# A nanobody against a bacterial FlgD/Vpr Ig-like domain-containing protein

The starting design was a 119-residue nanobody (VHH) that sat across several strands and adjoining loops of a bacterial FlgD/Vpr Ig-like domain-containing protein. All structures and binding outcomes here were computed, and none was measured.

Starting design: EVQLVESGGGLVQPGGSLRLSCAASGFTFSNYLMSWVRQAPGKGLEWVSYIFPDGDITNYADSVKGRFTISRDNSKNTLYLQMNSLRAEDTASYYCARGFGPFSPFAVWGQGTLVTVSS

Target: MHQNYPNPFNPSTEIRFEIPTARDVQLRIYNQLGQTVRTLVDNRMKAGTYALEWDGQDQMGRSVASGVYFYNLEAGDFNQIRKMTLVK

The two are predicted to dock like this:
């Protein structure tokens, strides 16, 4: 999983990742308190290269505050967490 | 299989210190954010702290900030919680968790270690 671009961002950023073989994939966004803000992916995905946008909104569609957020990709045995910065 | 084993709990007086350890096995420990959570008697789970895979980012609940220190040794697959200036309200079972703790549907926890802070 690649670093998001742009970073810092306002209000949208792109997260790119590769899936080498079909597997269950989860991509979640957390605030600095470790609370889930948004789930972008929670399903089985085929092998491929993916690019997903986060629009700076929570699961309820509300805009989140400026600050640091984390995004975590889990795909089978693969796990990676990265930091991104929203600057409004 | 994934296992987390906590140790280092016990009885301590207010103002005292304890160091908790969590031994991890069955997964690539250095790839995961790790957390401490606690449960006071008759209460729900409370997130305490997390630490990033390389240890560069940490955070704490306001109730423990300045008193507790999370750390990790990736060469030993071990997570630590140094608890200083303990208070009666810190009495709880302390659990090591993989990821952000109880809000993950695939959370892996140990059996916990009991900390009792009492006069």

Numbering is sequential along each chain, not an antibody scheme, and residues are the binder's unless marked as the target's.

In CDR1, the N31 backbone hydrogen-bonded to target N79, which Y32 also touched. In CDR2, Y50 and N59 hydrogen-bonded to the backbone of target Q32, while Y50, F52 and P53 between them covered target F70 and I81. In CDR3, F100 lay against target Y30, G34 and I81, P105 against target R28, and F106 against target Q26.

## Design 1: Y50S/F106H

With Y50S/F106H swapped in, the nanobody was predicted to bind far more weakly than the starting design. Y50 had rested on target Q32 and F70, and F106 on target Q26. The variant could not be placed reliably. Serine was probably too short to make tyrosine's contacts, although either replacement could have contributed.

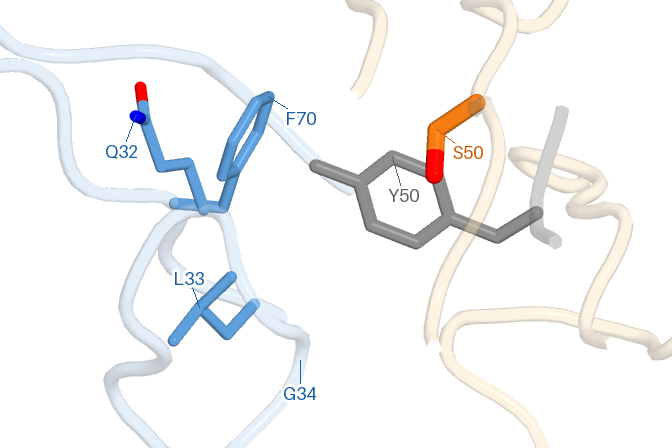
Y50S beside target Q32, L33, G34 and F70, with the old side chain gray, the new one orange and target residues blue. Each close-up shows one of several predicted models, with close polar atoms joined by dashes; only those that persist from model to model count as bonds in the text.

## Design 2: N31D/N59D

Against the target, the N31D/N59D form performed far worse in prediction than the starting design. N31 had hydrogen-bonded to target N79, and N59 to the backbone of target Q32. No dependable pose emerged. Aspartate keeps asparagine's shape but trades a hydrogen-bond donor for a negative charge, which may have been unwelcome at either site.

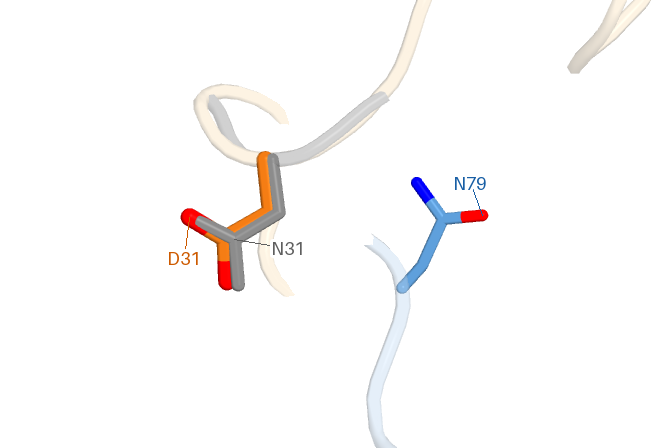
N31D, laid onto the earlier design's pose, beside target N79.

## Design 3: Y32H/F52V

After Y32H/F52V, predicted affinity was far lower than at the start. Y32 had leaned on target N79, and F52 on the hydrophobic pair of target F70 and I81. Both side chains shrank and plausibly covered less surface, but the binding mode was too uncertain to confirm this.

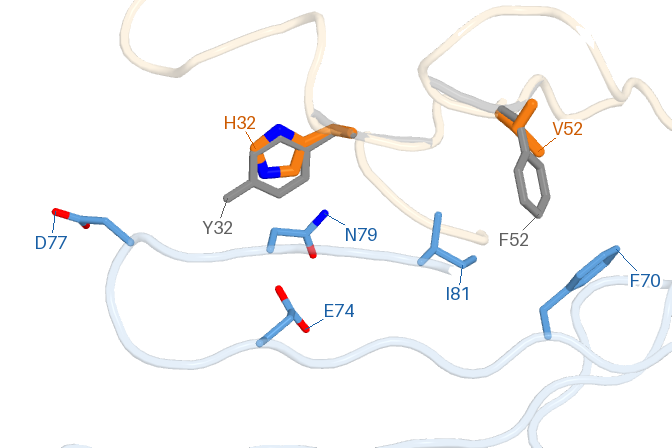
Y32H/F52V, laid onto the earlier design's pose, near target F70, N79 and I81.

## Design 4: I57V/F100P

Swapping in I57V/F100P gave a much weaker predicted binder than the starting design. I57 in CDR2 had only grazed target F70 and K83, whereas F100 had covered target Y30, G34 and I81. No convincing complex was found. Proline removes the aromatic ring and restricts the backbone, making it a plausible but unisolated cause.

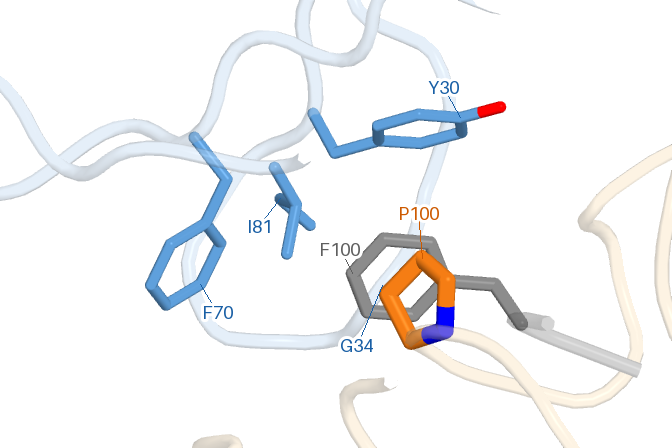
F100P near target Y30, G34, F70 and I81.

## Design 5: F52I

The F52I form was predicted to perform far worse against the target than the starting design. F52 had lain against target F70 and I81, and this replacement alone left the nanobody without a reliable pose. Isoleucine is also hydrophobic, so the patch seemed to need the reach or flat face of the ring.

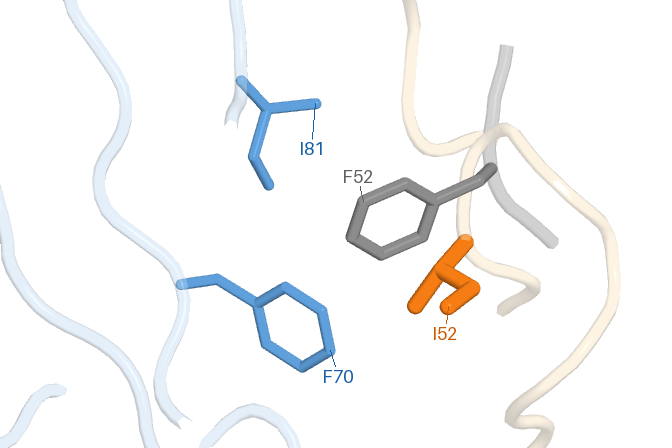
F52I beside target F70 and I81.

## Design 6: F106N

After F106N, computed affinity was higher than at the start. The phenylalanine in CDR3 had simply rested against target Q26, whereas asparagine hydrogen-bonded to it. An amide probably suited this polar strand residue better than a nonpolar ring did. F106N was carried forward in the new best design so far.

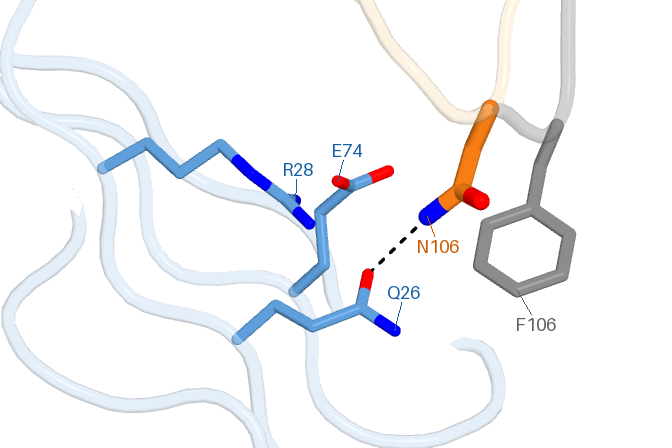
F106N near target Q26, R28 and E74.

## Design 7: Y32R/F100W

With Y32R/F100W swapped in, the nanobody became a stronger predicted binder than design 6. R32 kept tyrosine's contact with target N79 and added a salt bridge to target E74 and a hydrogen bond to the backbone of target G76. W100 covered target Y30, G34, F70 and I81, as phenylalanine had, and also hydrogen-bonded to target N72, which its ring NH makes possible.

Elsewhere, N31 gained a hydrogen bond to the backbone of target D77, while Y50 lost its packing against target F70, and F103 against target G34 and Q35. Each replacement added polar contacts while keeping its packing, so either or both may have helped. Both joined F106N in the best design so far.

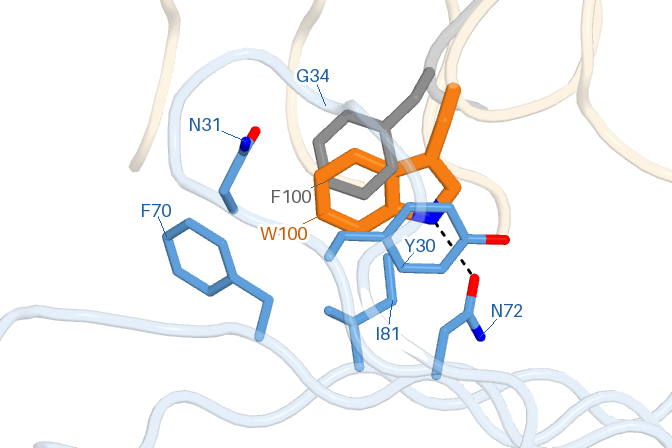
F100W among target Y30, G34, F70, N72 and I81.

## Design 8: R32L/Y50F

Against the target, the R32L/Y50F form was modelled as far worse than design 7. Its position on the target was unresolved. Leucine cannot reproduce arginine's bonds to target E74 and G76, and phenylalanine lacks a hydroxyl to offer the backbone of target Q32. Either polar loss could have mattered.

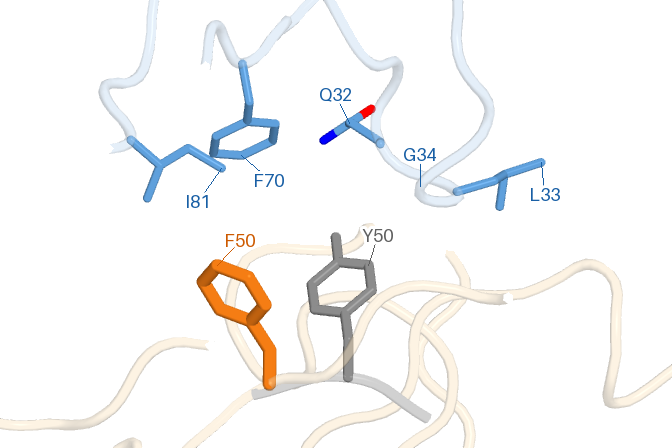
Y50F near target Q32, L33, G34, F70 and I81.

## Design 9: L33F/Y50M

After L33F/Y50M, expected affinity was far below that of design 7. Binder L33 in CDR1 had touched target I81, and Y50 had engaged target Q32 and G34. With no trustworthy pose, the cause stayed open: phenylalanine may have crowded the interface, while methionine offered neither tyrosine's ring nor its hydroxyl.

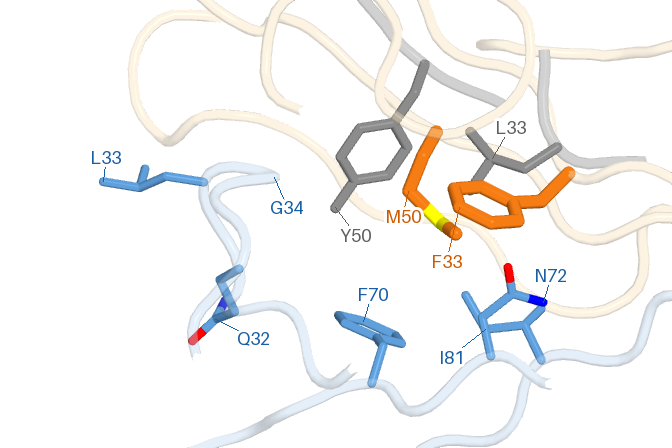
L33F/Y50M near target Q32, G34, F70 and I81.

## Design 10: P53A/P105L

Swapping in P53A/P105L left a far weaker predicted binder than design 7. A53 lost proline's hold on target I81, and L105 lay against target Q26 where proline had met target R28. Framework W47 gained contact with target L33, but CDR1 lost its hydrogen bonds to target G76, D77 and N79. One or both rigid prolines may have helped seat the loops.

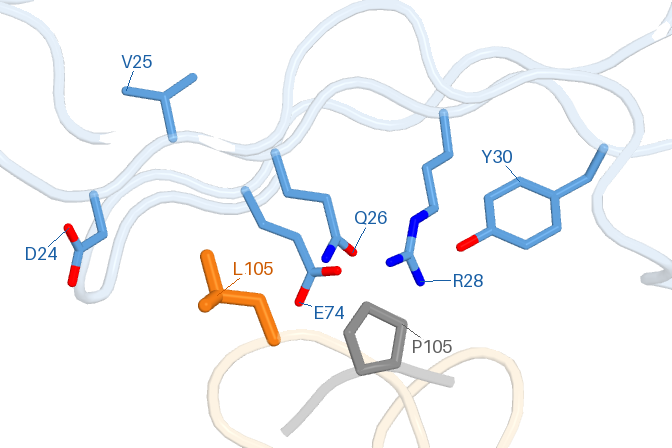
P105L near target Q26, R28, Y30 and E74.

## Design 11: R32F/L33M

The R32F/L33M form fared far worse in prediction than the best design so far. F32 still touched target N79 but lost the salt bridge to target E74 and the hydrogen bond to target G76. M33 only brushed target I81, where leucine had packed, and N31 lost its bond to target D77. Bulk at position 32 seemed a poor substitute for charge, though methionine may have shared the blame.

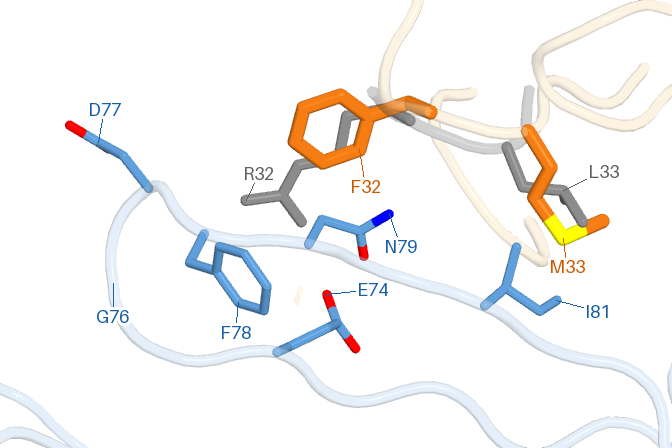
R32F/L33M near target E74, G76, D77, N79 and I81.

## Design 12: Y50F

After Y50F alone, predicted affinity was lower than in design 7. The ring still lay against target Q32 and G34, but the hydrogen bond to the backbone of target Q32 was gone. W47 picked up target L33, while the hydrogen bonds from N31 to target N79 and from R32 to target G76 disappeared. The hydroxyl therefore appeared useful, perhaps partly for positioning the whole nanobody.

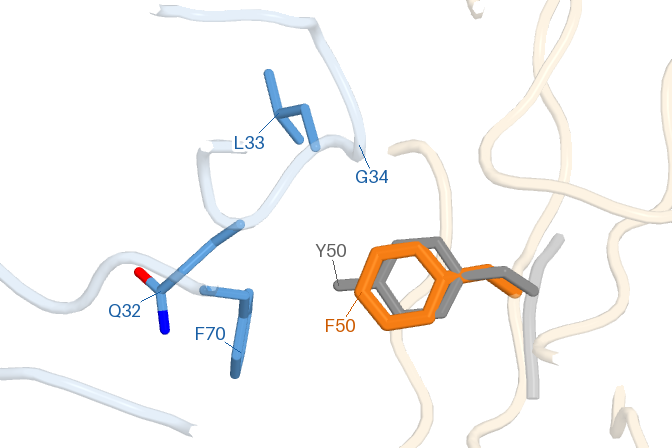
Y50F beside target Q32, L33, G34 and F70.

## Design 13: N31D

With N31D swapped in, modelled binding ended up far weaker than in design 7. Asparagine had hydrogen-bonded to the backbone of target D77 and, through its own backbone, to target N79. Aspartate made neither bond and scarcely reached target N79, and R32 lost its bond to target G76. Losing a donor and adding negative charge near the acidic target D77 probably disturbed CDR1.

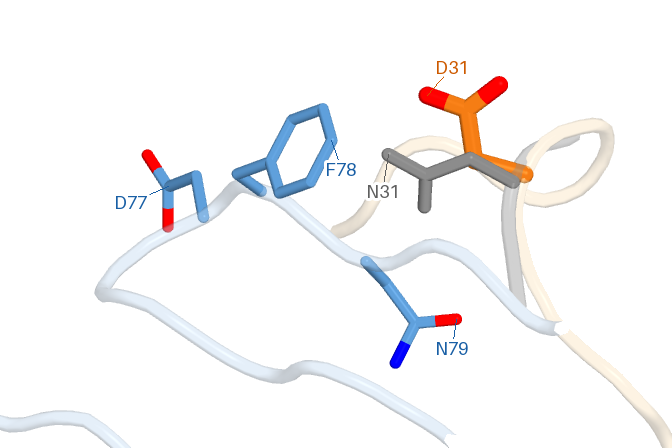
N31D beside target D77, F78 and N79.

## Design 14: N31H/Y50N

Against the target, the N31H/Y50N form was computed to do far worse than design 7. The old residues had hydrogen-bonded to target D77, N79 and Q32, and the variant found no well-defined placement. Histidine may have fitted poorly at position 31, and asparagine probably lacked tyrosine's reach at position 50.

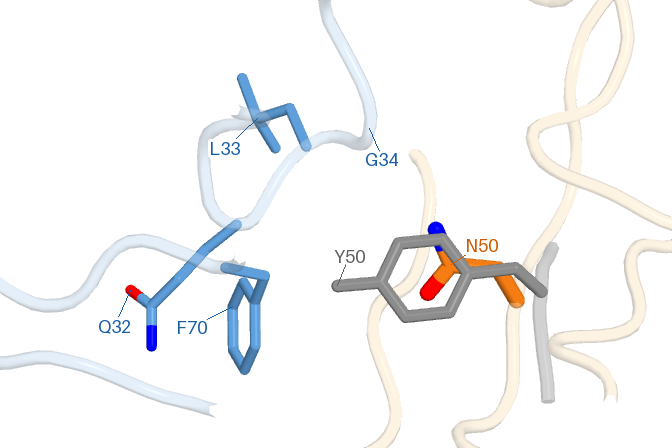
Y50N near target Q32, L33, G34 and F70.

## Design 15: R32F/W100A

After R32F/W100A, predicted affinity fell far below that of the best design so far. The replacements removed both the charge that had paired with target E74 and the large ring covering target Y30, G34, F70 and I81. No credible pose remained, and the two effects could not be separated.

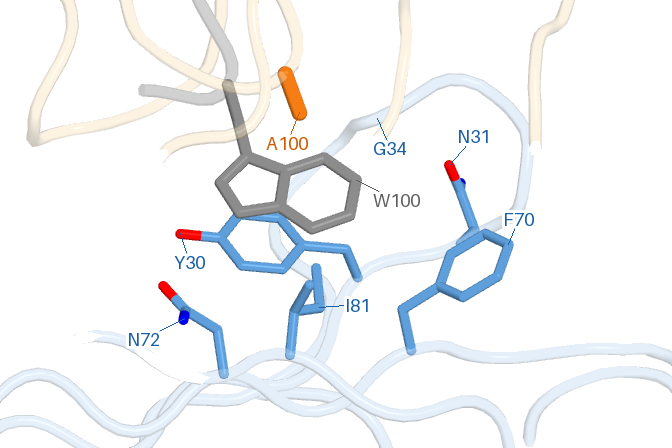
W100A among target Y30, G34, F70, N72 and I81.

## Design 16: T28D/N59W

Swapping in T28D/N59W produced a far weaker predicted binder than design 7. T28 in CDR1 had made no lasting contact, while N59 had hydrogen-bonded to the backbone of target Q32. The new arrangement was uncertain. Tryptophan may have been too bulky beside that loop, and aspartate may have been repelled by the target's acidic residues near CDR1.

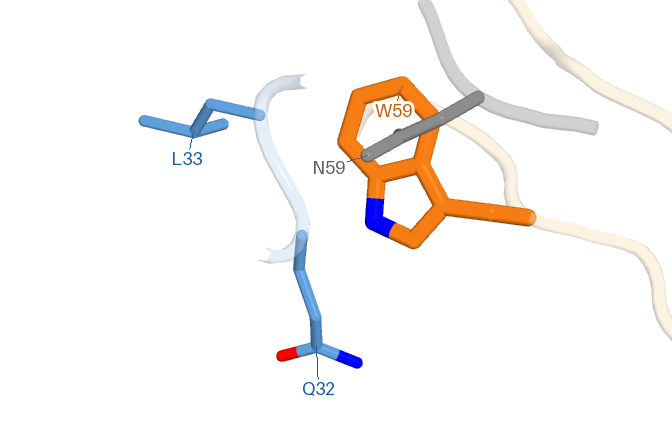
N59W beside target Q32 and L33.

## Design 17: R32N/W100L

The R32N/W100L form performed far worse in the calculations than design 7. N32 traded arginine's contacts for a hydrogen bond to the backbone of target N79. L100 kept target Y30 and G34 but lost target F70, I81 and N72.

The pose shifted: N31 exchanged its earlier bonds for contact with target Q80 and a backbone-to-backbone hydrogen bond with target I81, binder L33 met target F70, and P105 left target R28. The new contacts apparently did not make up for the losses.

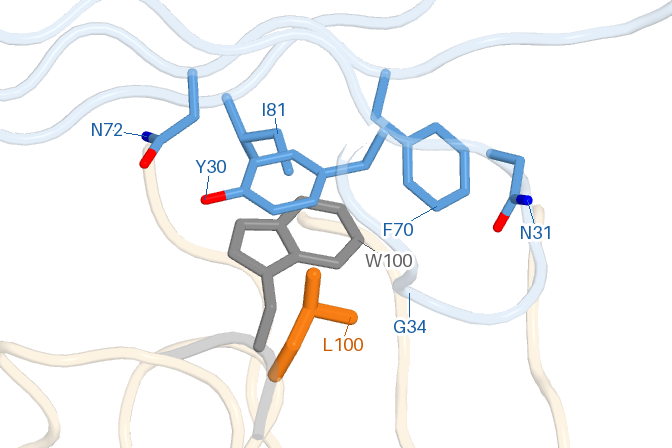
W100L among target Y30, G34, F70, N72 and I81.

## Design 18: T28I/F103D

After T28I/F103D, predicted affinity was higher than in design 7. Neither old residue had been in steady contact with the target. I28 now rested against target D77, D103 in CDR3 lightly touched target T36, and W47 gained contact with target L33. The added packing may have helped, but the slight contact of D103 explained little, and neither replacement was tested alone. Both were kept.

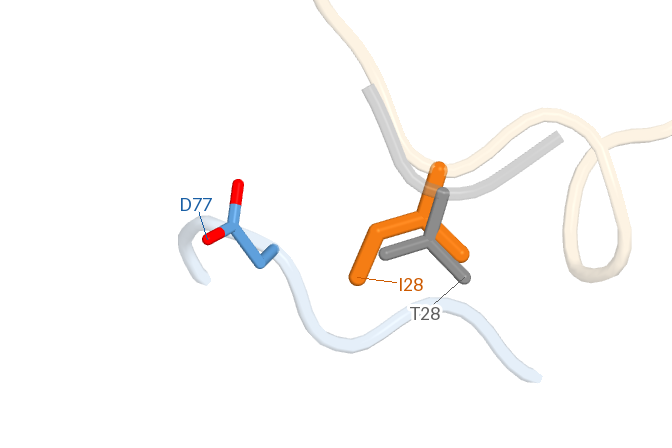
T28I beside target D77.

## The final design

Design 18 was the best overall, carrying T28I/Y32R/F100W/F103D/F106N. It was predicted to bind far better than the starting design, with a confidently modelled interface.

Final design: EVQLVESGGGLVQPGGSLRLSCAASGFIFSNRLMSWVRQAPGKGLEWVSYIFPDGDITNYADSVKGRFTISRDNSKNTLYLQMNSLRAEDTASYYCARGWGPDSPNAVWGQGTLVTVSS

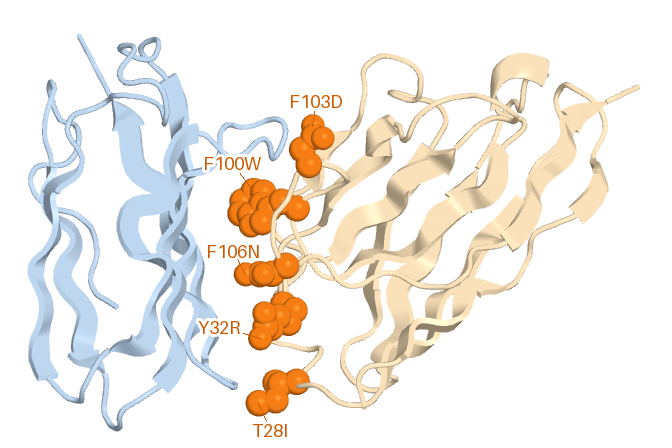
The whole final complex, with the target pale blue, the binder pale orange and side chains that differ from the start as orange spheres.

## What this target wants from a binder

The predictions favored aromatic cover for the hydrophobic patch around target Y30, F70 and I81, supplied by F52 and W100 and flanked by binder L33, P53 and I57. W100 also offered a hydrogen bond to target N72.

Around that patch, they favored matched polar groups: positive R32 for target E74, neutral N31 for target D77 and N79, and the Y50 hydroxyl and N59 amide for the backbone of target Q32. Asparagine was preferred over phenylalanine at position 106, although its bond to target Q26 was not among the final contacts. I28 and D103 were favored as a pair.

The clearest things to avoid were negative charge at position 31 and loss of the ring at 52 or the hydroxyl at 50. On the less direct evidence of paired replacements, the predictions also disfavored removing the charge at 32, shrinking 100, altering 33 or 59, and replacing the prolines at 53 and 105 together.